# Side-chain requirements of a nanobody designed against Enterocin A Immunity

The starting design was a 119-residue nanobody (VHH) modelled against the Enterocin A Immunity protein from Streptococcus, where it lay across a helical surface and an adjoining loop.

Target sequence: MLFTKNRKKRDEYYQQIDRIYNNDSIIISSKLREELLTSAKGLQKGDQISYLAFKLYPFVCDEVLKNKSDELISFKKYLEKTRWKYYWGSVVRA

Starting nanobody sequence: QLQLVESGGGLVQAGGSLRLSCTASGRTLRMGWFRQGPGKEREFVALISGSGGSTYYADSVKGRFTISRDNAKNTLYLQMNSLKSEDTAVYYCAAEERVSLPKPPKTYWGKGTRVTVSS

Folding the sequences together gives this model.
């Protein structure tokens, strides 16, 4: 049960970054491309997805300001929810 | 192995027009044009999304060049208008296939087609 849920969330995170990186309709900045690759490497290394989302979120926010595509806005909302656990955990521990 | 073949280069007088083509051997995502002038480094010219819905241009060609694609023919185009002597270069087609993250993207290049703009 727990391993299956965690694997599903990790698979969803991969699918989300893959959908943006390999998107057929938009062109994203070189900076966001770099950060998506870094996030995918972190995922492969086993980093927590809330941490990965926390790190990636600011770059996606910047991209949405430049290009308000539905794809990028949807991805921003996904990261916003996913990063919240890390952000809250960091504030409590600090 | 994705292969890209450019055509349409040639000699044209300043102020003239020329249309470049690039045929890909398979499906691609984003595609673009780059060029390398005599004694210069290769530079970006234009980029187009996989569907063709988004384009991006170098400042030096905005308003004069138009990138487009025909996915039914796996072909990329560059319409070059109001040509200048500084547009003289070998023009290269570039493409990316779908990336299997976290593997870095691989860019495929054509052999290039020469464009010479005479004064």
């Amino acid at each position: 049960m727990l391993f299956t849920k965690n694997r599903k969330k990790r698979d969803e995170y991969y699918q989300q970054i893959d959908r943006i990186y390999n998107n057929d309709s938009i062109i994203i900045s070189s900076k966001l491309r770099e950060e998506l690759l870094t996030s995918a490497k972190g995922l492969q290394k086993g980093d927590q997805i809330s941490y990965l989302a926390f790190k990636l979120y600011p770059f996606v926010c910047d991209e949405v300001l430049k290009n308000k595509s539905d794809e990028l806005i949807s991805f921003k909302k996904y990261l916003e929810k996913t990063r919240w656990k890390y952000y809250w955990g960091s504030v409590v521990r600090a | 192995q994705l292969q890209l073949v450019e055509s349409g280069g040639g000699l044209v007088q300043a102020g003239g027009s020329l249309r470049l083509s690039c045929t890909a051997s398979g499906r691609t995502l984003r595609m673009g044009w780059f060029r390398q002038g005599p004694g210069k480094e290769r530079e970006f010219v234009a980029l187009i999304s996989g569907s063709g819905g988004s384009t991006y241009y170098a400042d030096s060609v905005k308003g004069r060049f138009t990138i487009s694609r025909d996915n039914a023919k796996n072909t990329l185009y560059l319409q070059m208008n109001s040509l200048k002597s500084e547009d003289t270069a070998v023009y290269y087609c570039a493409a990316e296939e779908r990336v299997s993250l976290p593997k870095p993207p691989k860019t495929y290049w054509g052999k290039g087609t020469r464009v010479t703009v005479s004064s």

Residues are numbered sequentially along each chain, not by an antibody scheme. The binder's segment from Leu47 to Ser54 followed the target loop from Asp24 to Ile27, with Gly50 and Ser51 hydrogen bonded to its backbone. Binder Arg30 and Glu96 both met target Arg33, while binder Arg98 formed a salt bridge with target Asp18. From Val99 to Pro105, the binder's third hypervariable loop (CDR3) rested on the target helices.

All structures and binding effects described here came from computation rather than measurement. Each variant was made from, and compared with, the best design up to that point, termed the template.

## The target loop and Arg33

The S54D substitution replaced a binder serine that hydrogen bonded to the backbone of target Ser25 and lay against Ile27. Versus the template, the variant was predicted to bind better. Asp54 touched target Ile26 and Ile27 and bonded to the Ile27 backbone, while binder Ser49 lost contact with Ile27. A carboxylate is a good acceptor for backbone amides, which may explain the gain. This variant became the template.

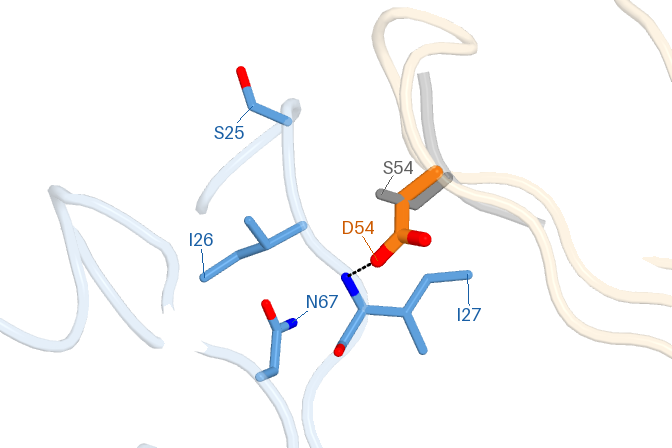
S54D beside target Ser25, Ile26 and Ile27, with the old side chain in gray, the new one in orange and target residues in blue. These views use one predicted model apiece and draw its polar contacts as dashes; only those that persist from model to model count as bonds in the text.

R30W/D54V changed both that aspartate, which contacted target Ile26 and Ile27, and the arginine lying against target Arg33. In this model, the pair appeared to leave the binder far worse at binding the target. The complex could not be placed reliably. Either the bulky indole or the loss of a hydrogen-bond acceptor could have been responsible.

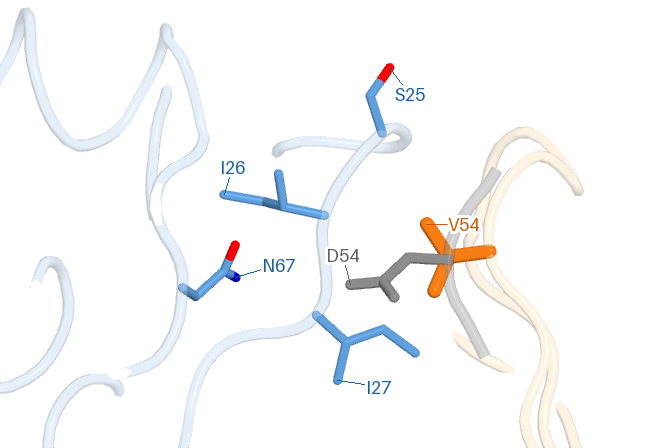
D54V beside target Ser25, Ile26 and Ile27.

R30L altered only the binder arginine, whose contact with target Arg33 brought like charges close together. Predicted binding under R30L was severely impaired, and no dependable arrangement of the complex emerged. Removing an apparent repulsion had not helped, perhaps because the arginine's reach or its flat, polar head supported the local structure.

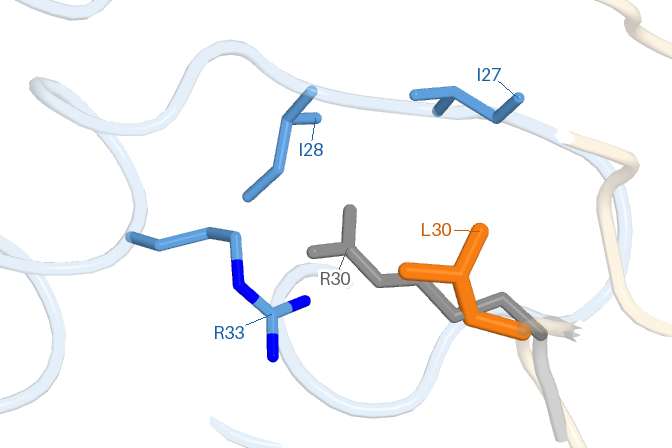
R30L near target Ile27, Ile28 and Arg33.

E96Q exchanged the glutamate that formed a salt bridge with target Arg33 for its neutral amide. With this substitution introduced, binding was expected to weaken greatly. Gln96 still hydrogen bonded to target Arg33. Because the two side chains are nearly the same shape, the loss pointed to the negative charge as the important property.

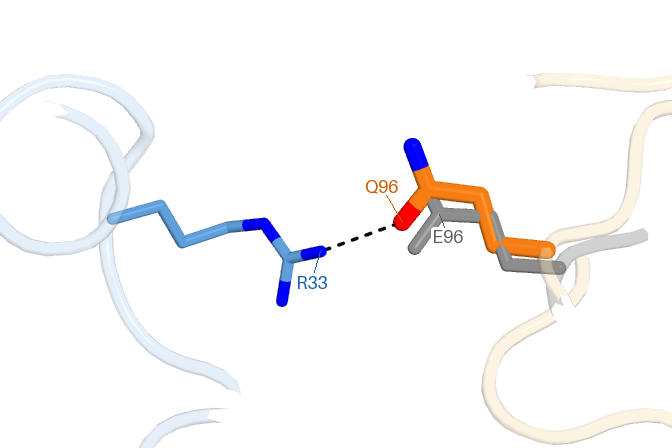
E96Q facing target Arg33.

## Arg33 and the helical surface

E96Q/V99Q combined that change at the salt bridge with replacement of a valine that touched target Tyr21 and bonded through its backbone to Asn22. Once both were in place, the modelled binder held the target much more loosely. Gln99 kept the valine's contacts, but Gln96 had no consistent partner on the target. The missing salt bridge may have sufficed, so the effect of Gln99 remained unclear.

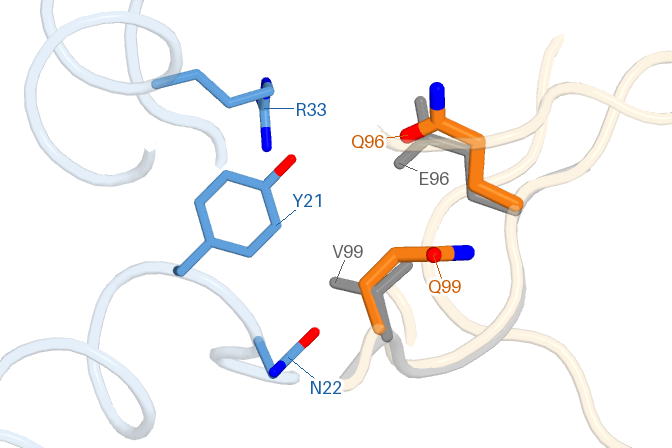
E96Q/V99Q with target Tyr21, Asn22 and Arg33.

R30M/L101W replaced the arginine beside target Arg33 and a leucine that sat among target Tyr14, Ile17, Tyr21, Leu37 and Ala40, its backbone bonded to Tyr14. The prediction was much looser binding, without a well-defined complex. Tryptophan may have been too large for the leucine's space, although losing Arg30 had already proved costly in R30L.

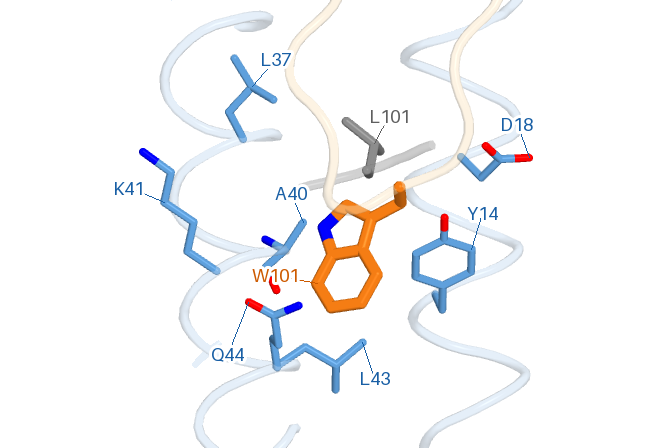
L101W laid onto the template's pose, among target Tyr14, Leu37 and Ala40.

## Around Asp24, Ile27 and Arg33

S49T/S51T added a methyl group to each of two binder serines. In the template, Ser49 touched target Ser25 and Ile26, while Ser51 bonded to the backbone of target Asp24 through both its main chain and its hydroxyl. Relative to the template, the variant was computed to bind far worse, and its position on the target was uncertain. Threonine retains the hydroxyl, so crowding by a branched side chain at either site was a plausible cause.

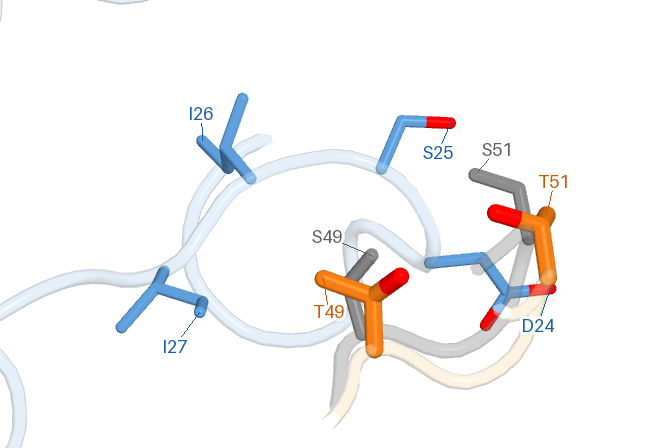
S49T/S51T along target Asp24 to Ile27.

S49T/S51K changed the same serines along the target loop, this time placing lysine at the site touching target Asp24. The model suggested that this left the binder much poorer at binding, and it gave no trustworthy geometry. Any attraction between lysine and aspartate apparently failed to compensate. Since both variants contained Thr49, neither isolated the role of position 51.

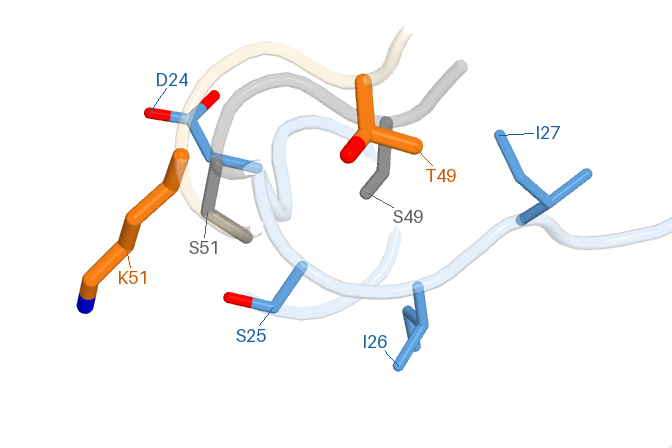
S49T/S51K along target Asp24 to Ile27.

R30E/E96P reversed the charge of the arginine touching target Arg33 and put proline in place of the salt-bridging glutamate. Computed binding was heavily impaired, and the contacts could not be resolved. An acid at position 30 did not appear to stand in for Glu96, although proline might also have distorted the base of CDR3.

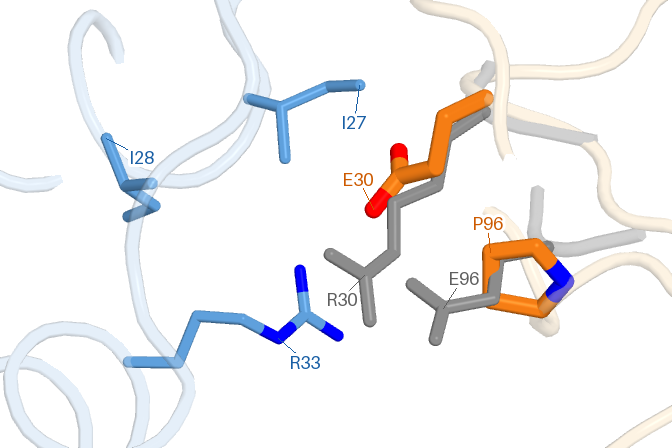
R30E/E96P laid onto the template's pose, near target Ile27, Ile28 and Arg33.

L47F/S49N enlarged the leucine resting on target Ile27 and the serine beside target Ser25 and Ile26. When these were introduced, binding was predicted to weaken sharply. The binder found no settled position. As with the threonine variants, there may have been too little room for larger side chains against the loop, though neither substitution was tested alone.

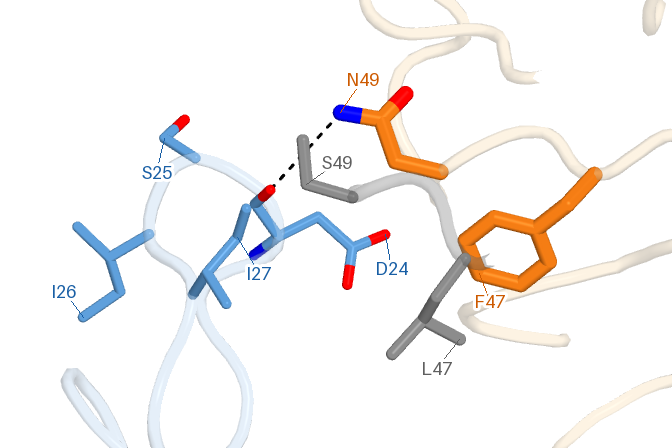
L47F/S49N beside target Asp24 to Ile27.

## The loop edge and the CDR3 contacts

D54S/V99A restored serine in place of the aspartate bonded to the backbone of target Ile27, and shortened the valine at target Tyr21 and Asn22. With both substitutions made, the binder was predicted to hold the target more tightly. Ser54 regained its bond to the target Ser25 backbone and touched Ile26 and Ile27. Ala99 kept the valine's contacts, and binder Pro104 now reached target Leu37. The smaller side chain may have let CDR3 settle more favorably on the helices. This variant became the template.

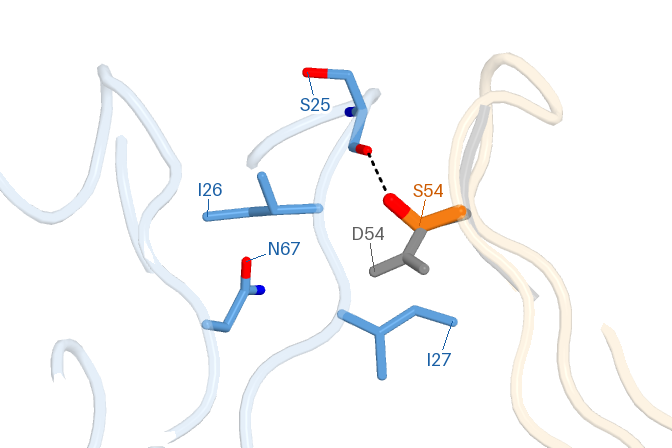
D54S beside target Ser25, Ile26 and Ile27.

L101W/P102N replaced the leucine, now against target Tyr14, Ile17, Asp18 and Tyr21, and the proline lying on target Ala40, Lys41 and Gln44. What followed in the model was far looser binding, with no reliable placement. Excess bulk at position 101, loss of the rigid ring at 102, or both could have disturbed the fit.

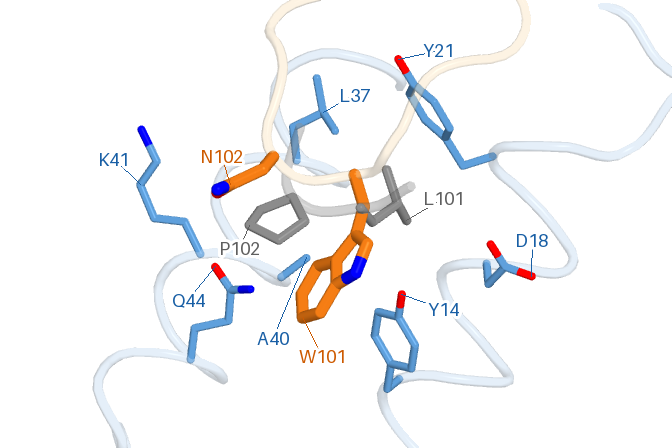
L101W/P102N among target Tyr14, Tyr21, Ala40, Lys41 and Gln44.

A99D put a carboxylate on the alanine that touched target Tyr21 and bonded through its backbone to Asn22. Compared with the template, it was predicted to bind far worse. The interface was left undefined, but pressing a charge against an aromatic ring would probably strip away water without supplying a partner in return.

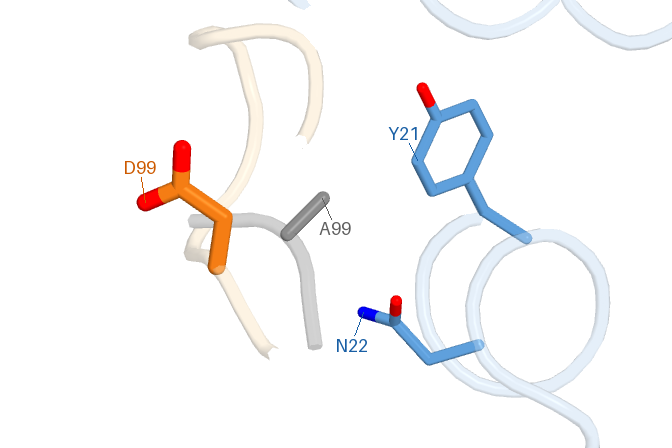
A99D beside target Tyr21 and Asn22.

P104D replaced the proline in contact with target Leu37. In the model, this appeared to leave the binder much worse at binding. Asp104 still touched target Leu37, while binder Leu101 lost contact with target Asp18. Elsewhere, binder Ser49 gained a bond to the target Asp24 backbone and, along with binder Tyr56, met target Ile27. These contacts did not readily explain the loss, which may have reflected a more flexible CDR3 or a charge placed against a nonpolar side chain.

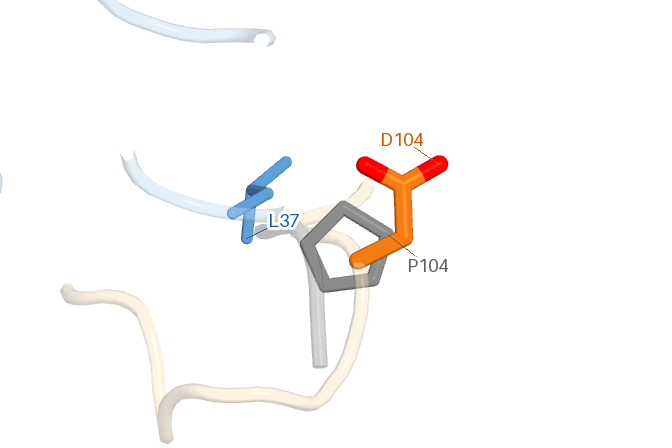
P104D beside target Leu37.

A99P introduced a ring at the alanine adjoining target Tyr21 and Asn22. Modelled binding was strongly impaired, and no convincing complex was obtained. Proline lacks an amide hydrogen and restricts the main chain, so it may have disrupted the backbone bond to target Asn22.

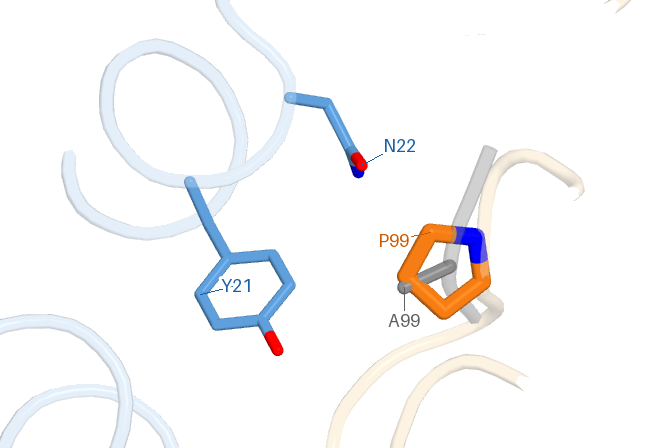
A99P beside target Tyr21 and Asn22.

A99T placed a branched side chain, similar in size to valine, at the same contact with target Tyr21 and Asn22. With threonine introduced, binding was expected to weaken, though less than with aspartate or proline. Thr99 kept the alanine's contacts, but binder Pro104 no longer reached target Leu37. That contact had also been absent with valine, suggesting that branching here altered how CDR3 sat.

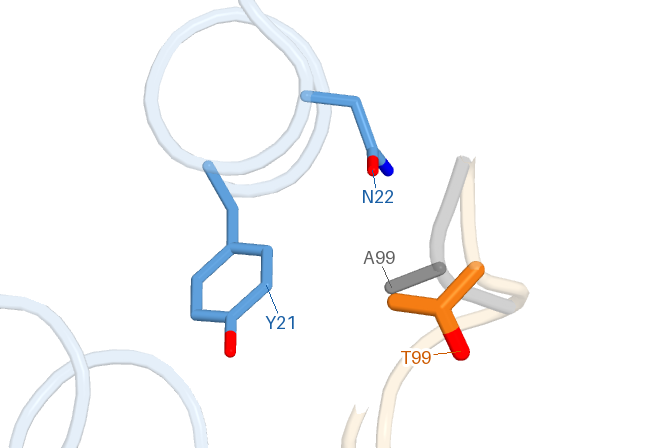
A99T beside target Tyr21 and Asn22.

P102G removed the ring that rested on target Ala40, Lys41 and Gln44. Once it carried glycine, the binder was computed to bind much more loosely, and its orientation was uncertain. The substitution probably sacrificed both nonpolar contact and the stiffness that shaped this turn.

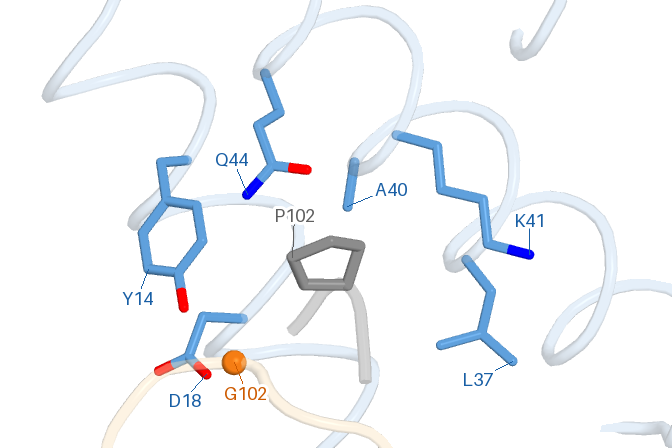
P102G laid onto the template's pose, near target Ala40, Lys41 and Gln44.

A99E replaced the alanine at target Tyr21 and Asn22 with a longer acid than aspartate. The predicted result was far looser binding, with no clear binding geometry. The extra reach apparently did not make a negative charge acceptable at this site.

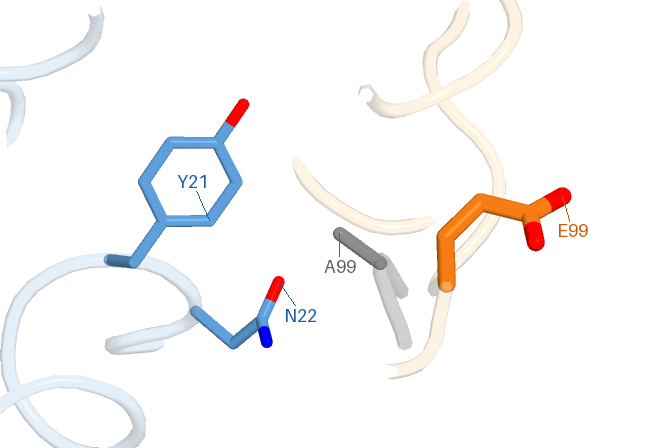
A99E beside target Tyr21 and Asn22.

## The interface as a whole

The best design overall was the D54S/V99A variant: QLQLVESGGGLVQAGGSLRLSCTASGRTLRMGWFRQGPGKEREFVALISGSGGSTYYADSVKGRFTISRDNAKNTLYLQMNSLKSEDTAVYYCAAEERASLPKPPKTYWGKGTRVTVSS

Because position 54 had returned to serine, it differed from the starting design only by V99A. Its interface was modelled with confidence and its predicted binding was far better than at the start, a gain therefore attributable to that substitution.

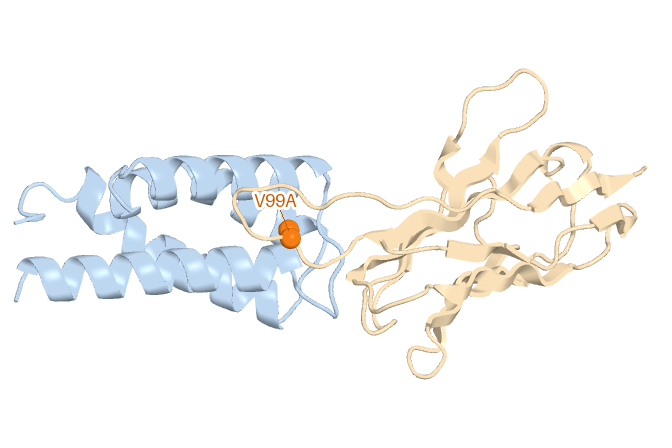
The whole complex, with the target in pale blue, the binder in pale orange and the side chain changed by V99A as orange spheres.

On the helical surface, the predictions favored a compact, largely nonpolar CDR3. Binder position 99 was best served by alanine, small against target Tyr21 and able to bond through its backbone to Asn22. Branched residues there did worse, and acids or proline far worse. Prolines were preferred to glycine at 102 and aspartate at 104. Leucine remained the supported choice at 101, although tryptophan was tried only alongside other substitutions.

At target Arg33, the predictions favored a negative charge at binder position 96 and retention of Arg30, despite its like charge. Along the target loop, they favored keeping binder Leu47 and the small serines at 49 and 51, on the evidence of paired substitutions, with a short hydrogen-bonding residue at 54. Aspartate outperformed serine there in the presence of Val99 but was never combined with Ala99. The changes to avoid, by these predictions, were added bulk along the target loop, loss of the salt bridge to target Arg33, and new negative charge or flexibility where CDR3 met the helices.